# Mutating a minibinder against a DUF3168 protein

The target is a DUF3168 domain-containing protein from Rhodobacterales.

Target sequence: MADGYALELQKALVAALKSSADVSALVAGRIYDHPPDGASLPYIRIGGIVPRPVRAQASRAAILTYSMEVHSRSGGSGRVEATKIGHAVTEALNEREDALASADLAVVQNHWITTTVERNNDGETYSAIVAFEALISG

Starting binder: DIELSEDIYELIELGMELLIHLIKEAKDPEEKRVLRRIFRIFFRAYNNGQVSPSTIRRMKRYVKKLVKIFKKNGDEDLLEILEAIQ

Folding the sequences together gives this model.
């Protein structure tokens, strides 16, 4: 019954990102759970969706945390590209509870926590980790 | 803040269940936003296990309104659920 919260949320997140004009303009639909070898940059990977411990265990409500991992390489300044994509992701998801809801999943709150942009160890790419928290109920 | 009694936990559980039902059924985005805000009040109290007396009074008023909404719709299935919880 409630076993599919993470799966349902992931489906909604993918749909919301794909329907965003700003996200699509930047990553052209390259939104993956598991990116293919040699995936073209930039792309977004959907990070794991992890429940947080709550005292309300008898409740059908859950708090889920997740992240969107932006991967970019941009001539001369990959940090700018990763930052722009991170902003577009945030605009597409932050406080968009109606867009994320379905018949099987009420989304009570979906809010942005933080964005961290770092240069990767390869020296050629940047990552933006855009973190969110969702309060949901089945 | 005071620790929640078993009776207040049951009140909060009823409120959350009714609110989720209404959130899923609501068609008006404004109604959904209001219902979500109310749900967060209930969930925070439930998860924390304590809350101010004024918030308890608010939650009681919300449950009273929620029950009235279900009775107004005349939905006997929903009334049966409410009676079973009481």
């Amino acid at each position: 019954m409630a076993d599919g919260y993470a799966l349902e949320l992931q489906k909604a997140l993918v749909a919301a990102l794909k329907s965003s004009a700003d996200v699509s303009a930047l990553v052209a639909g390259r939104i993956y759970d598991h990116p293919p070898d040699g995936a073209s940059l930039p792309y977004i990977r959907i990070g794991g969706i992890v429940p947080r411990p709550v005292r309300a265990q008898a409740s059908r409500a859950a708090i889920l945390t997740y992240s969107m991992e932006v991967h970019s390489r941009s001539g001369g300044s990959g940090r700018v590209e990763a930052t722009k994509i991170g902003h577009a992701v945030t605009e597409a998801l932050n406080e968009r509870e109606d867009a994320l809801a379905s018949a099987d999943l009420a989304v009570v709150q979906n809010h942005w926590i933080t964005t961290t942009v770092e240069r990767n160890n390869d020296g050629e790419t940047y990552s933006a980790i855009v973190a969110f928290e969702a309060l949901i109920s089945g | 803040d005071i620790e929640l009694s078993e009776d207040i936990y049951e009140l909060i559980e009823l409120g959350m269940e009714l609110l989720i039902h209404l959130i899923k059924e609501a068609k008006d985005p404004e109604e959904k936003r209001v219902l979500r805000r109310i749900f967060r009040i209930f969930f925070r109290a439930y998860n924390n296990g304590q809350v101010s007396p004024s918030t308890i009074r608010r939650m009681k008023r919300y449950v009273k309104k929620l029950v009235k909404i279900f009775k107004k719709n005349g939905d006997e299935d929903l009334l049966e659920i409410l009676e079973a919880i009481q």

All structures and binding outcomes here are computed predictions, not measurements.

## Trial 1

Binder Lys24 touches target Ala106 and hydrogen-bonds to the Gly138 backbone, near Arg60. Binder Arg36 lies against target Glu97 and Val108, salt-bridges Asp98 and hydrogen-bonds to the Val107 backbone. True or false: relative to the starting design, Lys24→Glu/Arg36→Glu would favor binding.

Prediction: False; it would strongly disfavor binding. No reliable binding mode emerges. Glu36 probably repels the target's acidic pair, though either mutation could be responsible.

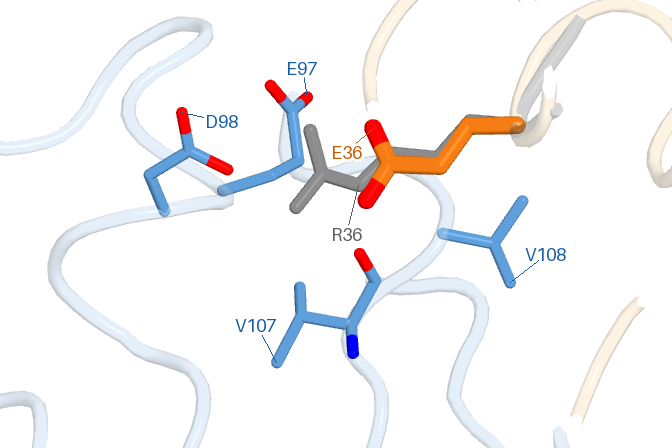
Arg36→Glu overlaid on the earlier pose near target Glu97 and Asp98, with the old side chain gray, the new orange and target residues blue. Here and below, any dashes link polar atoms that lie close in one sampled model; the text goes by what most predictions agree on, which may be fewer bonds.

## Trial 2

Binder His21, in helix 1, makes no lasting target contact. Rate His21→Asp: helps, hurts, or neutral?

Prediction: Hurts. Asp21 finds no partner either. Binder Lys32 gains a salt bridge with target Asp98, while binder Asn48 loses its backbone hydrogen bond to target Arg55. These indirect changes leave the cause unclear.

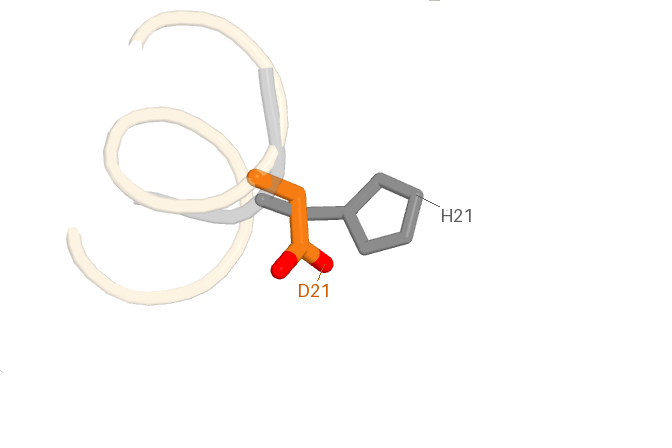
His21→Asp, with no target residue close enough to draw.

## Trial 3

Binder Arg36 reaches from helix 2 to target Asp98 and Val107. If Arg36→Pro were made, would binding suffer?

Prediction: Yes, severely. The model cannot place the binder confidently. Proline removes the positive charge and probably distorts the helix too.

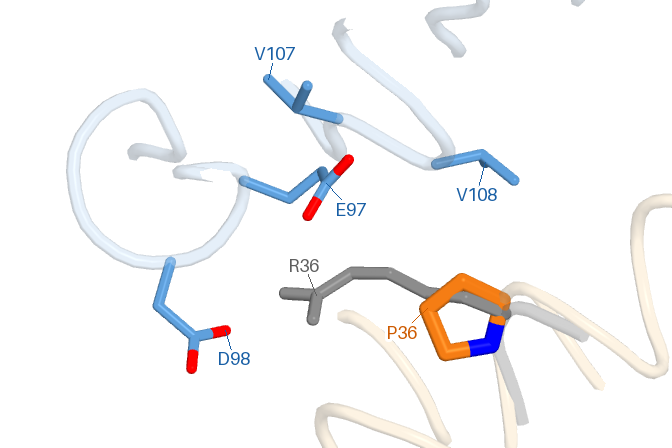
Arg36→Pro overlaid on the earlier pose near target Asp98 and Val107.

## Trial 4

Along helix 2, binder Arg36 pairs with target Asp98, and binder Phe43 rests on target Ala61, Ile63 and Leu135. True or false: Arg36→Lys/Phe43→Arg would favor binding.

Prediction: False; it would greatly disfavor binding. No dependable pose forms. Lysine preserves the charge at 36, so the likelier problem is forcing arginine onto a nonpolar patch.

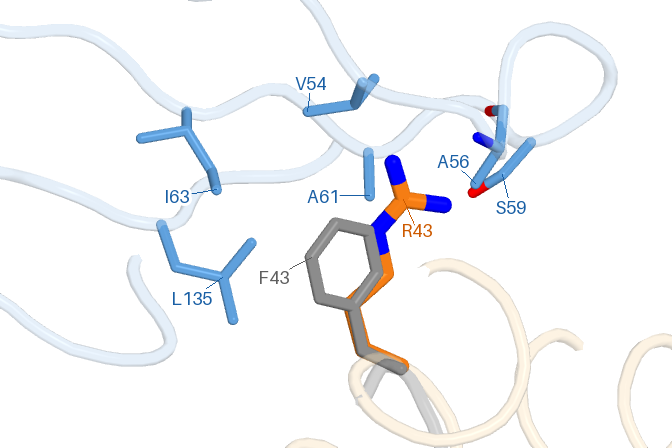
Phe43→Arg overlaid on the earlier pose near target Ala61, Ile63 and Leu135.

## Trial 5

Binder Pro29 grazes target Asp98, while binder Ala84, in helix 4, has no regular contact. Rate Pro29→Lys/Ala84→Lys: helps, hurts, or neutral?

Prediction: Neutral. Lys29 still only grazes Asp98, which binder Lys32 now salt-bridges. Lys84 approaches the like-charged target Arg60, perhaps offsetting that gain.

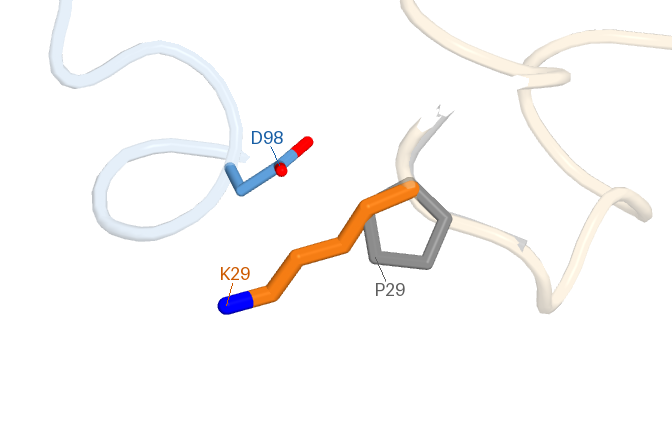
Pro29→Lys beside target Asp98.

## Trial 6

Binder Ile20 sits against target Ala106 and Ser137, and binder Arg36 bridges to target Asp98. If Ile20→Leu/Arg36→Gln were made, would binding suffer?

Prediction: Yes, badly. The complex has no convincing arrangement. Neutral glutamine cannot form the salt bridge, a plausible cause, although leucine may also fit poorly.

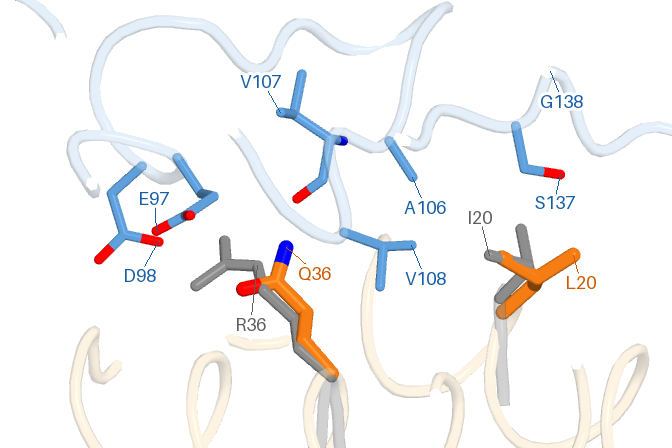
Ile20→Leu/Arg36→Gln overlaid on the earlier pose near target Asp98, Ala106 and Ser137.

## Trial 7

In helix 1, binder Glu17 has no steady partner, while Ile20 touches target Ala106 and Ser137. True or false: Glu17→Asp/Ile20→Gly would favor binding.

Prediction: True, and this becomes the best design so far. Asp17 meets target Arg60, while Gly20 only brushes Ala106 and Ser137. Binder Ile23 now reaches target Ala106, and binder Lys24 reaches target Asp104 and Leu105, though helix 2 sheds some contacts. Less bulk may let helix 1 settle closer, but the mutations' contributions cannot be separated.

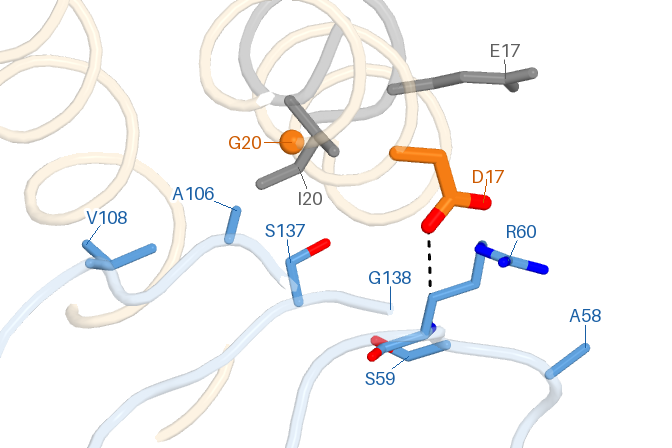
Glu17→Asp/Ile20→Gly near target Arg60, Ala106 and Ser137.

## Trial 8

Binder Lys24 now lies along target Asp104 to Ala106 and hydrogen-bonds to Gly138. Binder Phe39 covers target Val108, Leu135 and Ser137. Rate Lys24→Thr/Phe39→Leu: helps, hurts, or neutral?

Prediction: Hurts greatly. The binder shifts, Thr24 makes only glancing contact, and Leu39 touches target Val108, Gln109 and Leu135. Binder Arg36 loses target Val107 and Val108. The smaller side chains probably cannot hold the original position.

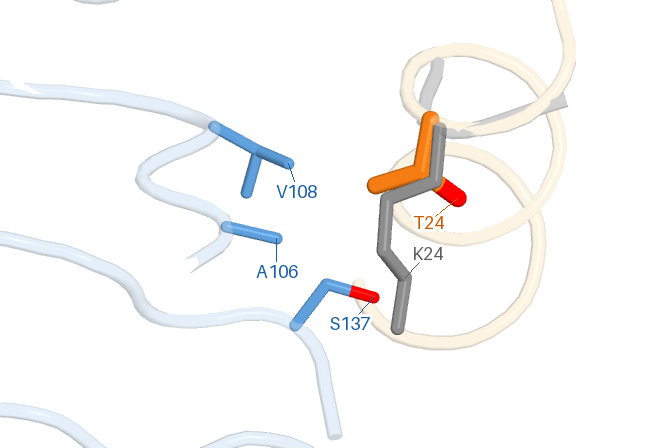
Lys24→Thr near target Ala106, Val108 and Ser137, with the old binder overlaid on the new pose.

## Trial 9

Binder Tyr9 leans on target Arg55, and binder Lys24 holds the target's Asp104 loop and Gly138 backbone. If Tyr9→His/Lys24→Arg were made, would binding suffer?

Prediction: Yes. Arg24 keeps those contacts, but His9 only skims target Arg55 and Ala56, and binder Asp17 loses target Arg60. Either loss could contribute.

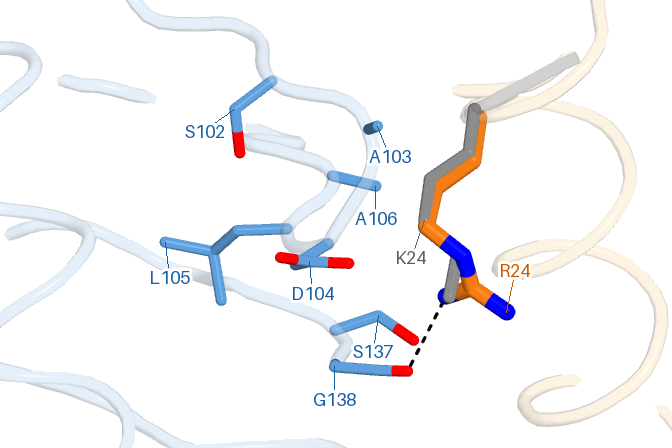
Lys24→Arg beside target Asp104, Leu105, Ala106 and Gly138.

## Trial 10

Binder Glu6 salt-bridges target Arg55, and binder Asp17 touches target Arg60. True or false: relative to the best design so far, Glu6→Asn/Asp17→Ile would favor binding.

Prediction: False; it would disfavor binding. Asn6 loses contact, and Ile17 meets target Ala58 instead. Removing acids from beside the target's arginines probably costs electrostatic attraction.

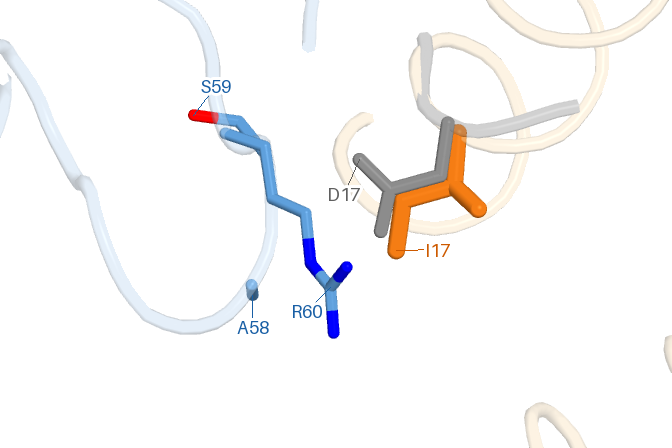
Asp17→Ile near target Ala58, Ser59 and Arg60.

## Trial 11

Binder Lys32 brushes target Asp98 and Ala101, while binder Arg36 bonds to target Asp98 and Val107. Rate Lys32→Arg/Arg36→Lys: helps, hurts, or neutral?

Prediction: Neutral. Both new residues salt-bridge Asp98, and Lys36 retains the Val107 backbone bond. Lysine apparently serves at 36, at least with Arg32 nearby.

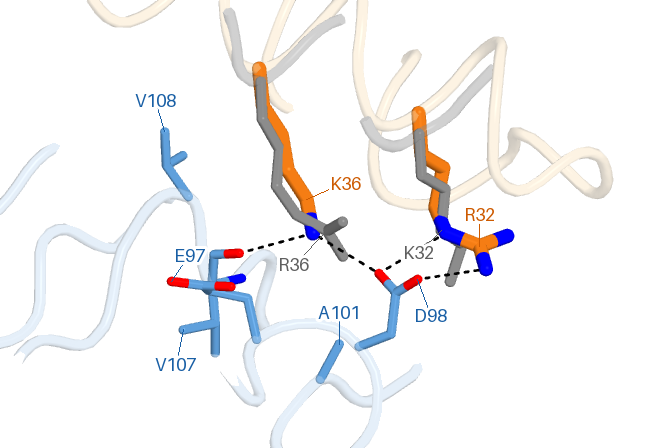
Lys32→Arg/Arg36→Lys near target Glu97, Asp98 and Val107.

## Trial 12

Binder Lys32 lightly touches target Asp98 and Ala101. If Lys32→Leu were made, would binding suffer?

Prediction: No, it would hold steady. Leu32 grazes Asp98, and binder Tyr9 gains a hydrogen bond to target Arg55. The charge at 32 seems dispensable.

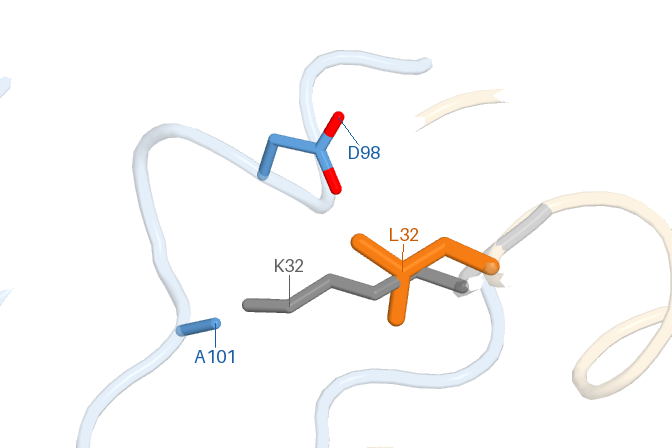
Lys32→Leu near target Asp98 and Ala101.

## Trial 13

Binder Tyr9 rests against target Arg55, and binder Phe43 against target Val54, Ile63 and Leu135. True or false: Tyr9→Lys/Phe43→Tyr would favor binding.

Prediction: False; binding would be essentially unaffected. Lys9 makes no lasting contact, while Tyr43 keeps Val54 and Leu135. Retaining an aromatic ring probably preserves enough packing.

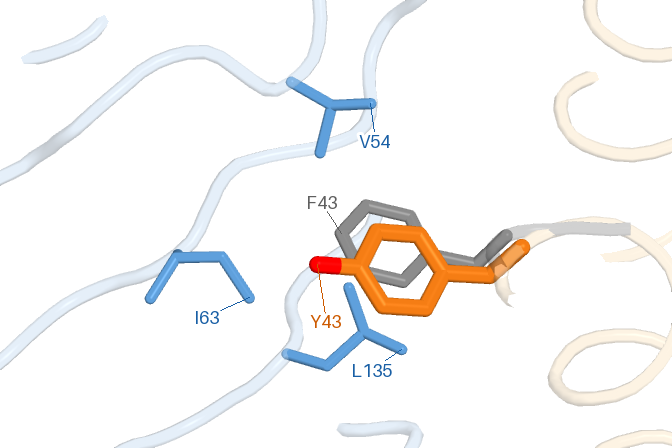
Phe43→Tyr near target Val54, Ile63 and Leu135.

## Trial 14

Binder Glu13 salt-bridges target Arg55 and touches Gln57, while binder Lys32 skims target Asp98 and Ala101. Rate Glu13→Arg/Lys32→Trp: helps, hurts, or neutral?

Prediction: Neutral. Arg13 lies against target Ala58 and Ser59, and Trp32 against target Glu97 and Asp98. Binder Arg36 switches its bonds to target Glu97 and Val108. The new contacts may simply replace the old.

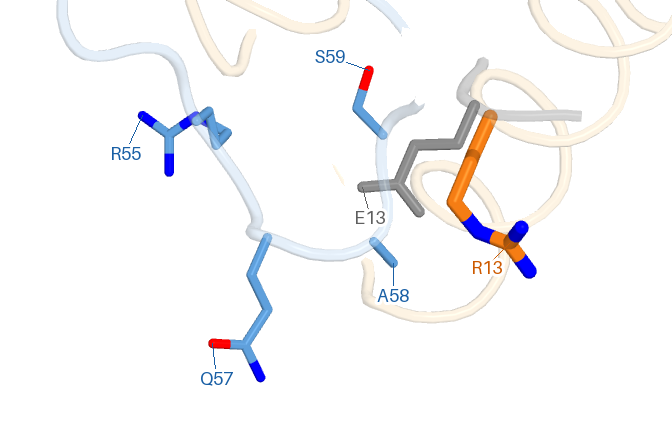
Glu13→Arg near target Arg55, Gln57, Ala58 and Ser59.

## Trial 15

Binder Asp17 sits against target Arg60. If Asp17→Gly were made, would binding suffer?

Prediction: Yes. Gly17 scarcely reaches Arg60. This lone mutation suggests that aspartate matters here, although glycine may also loosen the helix.

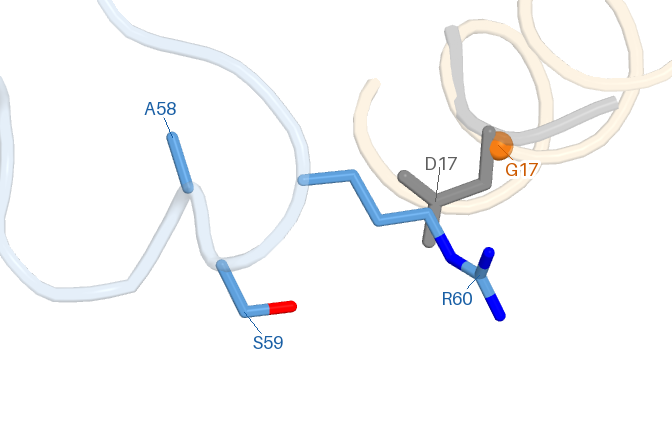
Asp17→Gly near target Ala58, Ser59 and Arg60.

## Trial 16

Binder Tyr9 contacts target Arg55, and binder Arg36 contacts target Glu97, Asp98, Val107 and Val108. True or false: Tyr9→Gly/Arg36→Lys would favor binding.

Prediction: False; it would sharply disfavor binding. Gly9 loses contact, while Lys36 keeps all but Glu97. Trial 13 tolerates losing Tyr9's contact, so contacts alone explain little. Glycine may destabilize helix 1, or Lys36 may need Arg32's support.

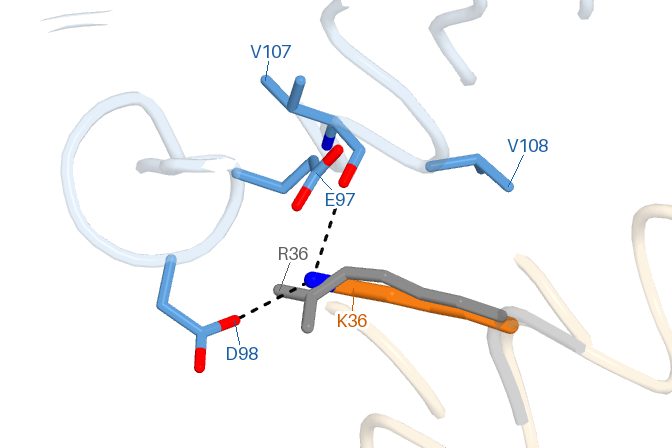
Arg36→Lys near target Glu97, Asp98, Val107 and Val108.

## Trial 17

Binder Glu13 pairs with target Arg55 and touches Gln57, while binder Asn47, in helix 2, just reaches target Val54. Rate Glu13→Ala/Asn47→Gln: helps, hurts, or neutral?

Prediction: Helps, making this the best design so far. Ala13 nestles against target Ala58 and Ser59. Gln47 and binder Tyr46 hydrogen-bond to target Arg55, and binder Phe39 regains target Ala61. Glutamine's reach and alanine's compactness may both suit this loop.

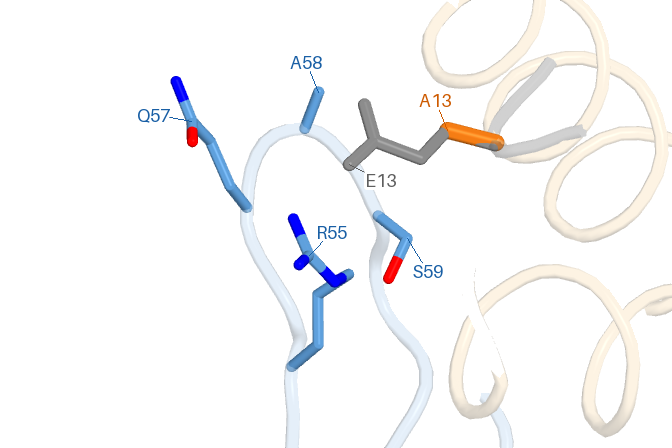
Glu13→Ala near target Arg55, Gln57, Ala58 and Ser59.

## Trial 18

Binder His21 still has no steady target contact. If His21→Asp were made in the best design so far, would binding suffer?

Prediction: No, binding would actually improve, and the mutation is kept. Asp21 and binder Asp17 both salt-bridge target Arg60, though binder Lys24 also lies near that positive charge. The same mutation hurts in trial 2; the intervening changes probably bring Arg60 within reach.

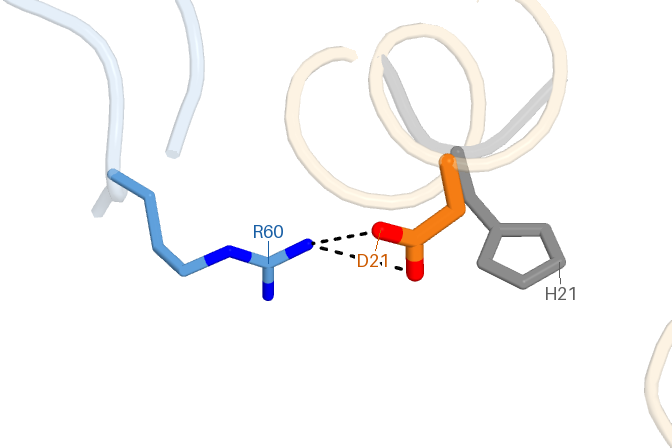
His21→Asp beside target Arg60.

## Trial 19

Binder Gly20 brushes target Ala106 and Ser137, and binder Phe43 covers target Ala61, Ile63 and Leu135. True or false: Gly20→Arg/Phe43→Tyr would favor binding.

Prediction: False; it would strongly disfavor binding. Tyr43 keeps those contacts. Arg20 presses against target Ser137 and Gly138, close to Arg60, and binder Tyr9 loses target Arg55. Since trial 13 tolerates Tyr43, arginine's bulk and charge are the likelier cause.

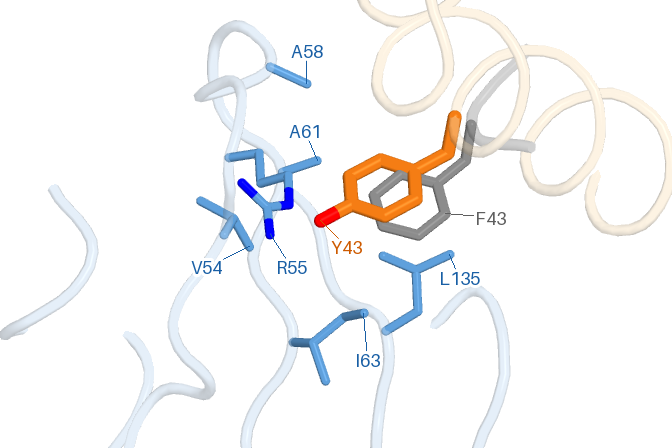
Phe43→Tyr near target Ala61, Ile63 and Leu135.

## What the predictions favor

The best design overall carries Glu13→Ala/Glu17→Asp/Ile20→Gly/His21→Asp/Asn47→Gln. It is predicted to bind far better than the starting design, with a confidently modelled interface.

Final binder: DIELSEDIYELIALGMDLLGDLIKEAKDPEEKRVLRRIFRIFFRAYQNGQVSPSTIRRMKRYVKKLVKIFKKNGDEDLLEILEAIQ

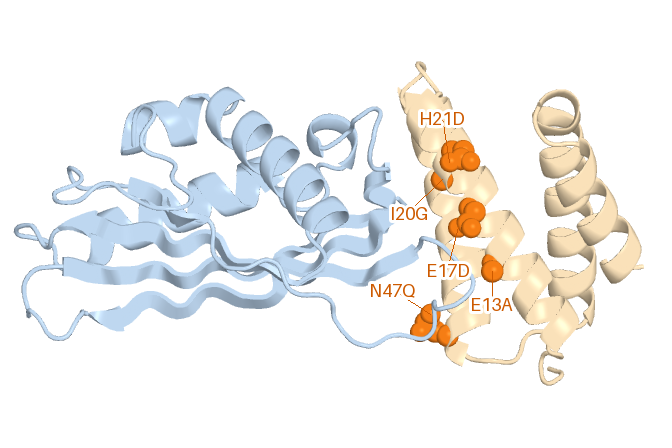
The final complex, with the target pale blue, the binder pale orange and side chains that differ from the start as orange spheres.

On binder helix 1, the predictions favor aspartates at 17 and 21 facing target Arg60, the latter only once the surrounding residues suit it. The best design pairs these with small residues at 13 and 20, and a long Lys24 reaching the target's Asp104 loop and Gly138.

On helix 2, they favor a positive residue at 36, preferably arginine, for target Asp98 and the Val107 backbone. Aromatic rings at 39 and 43 cover the target's nonpolar Ala61, Ile63, Val108 and Leu135, while Tyr46 and Gln47 hydrogen-bond to target Arg55. Position 32 accepts varied chemistry.

Avoid proline at binder position 36 and glycine at 17. On the evidence of paired mutations, also avoid glutamate or glutamine at 36, arginine at 20 or 43, glycine at 9, and shortening 24 and 39 together.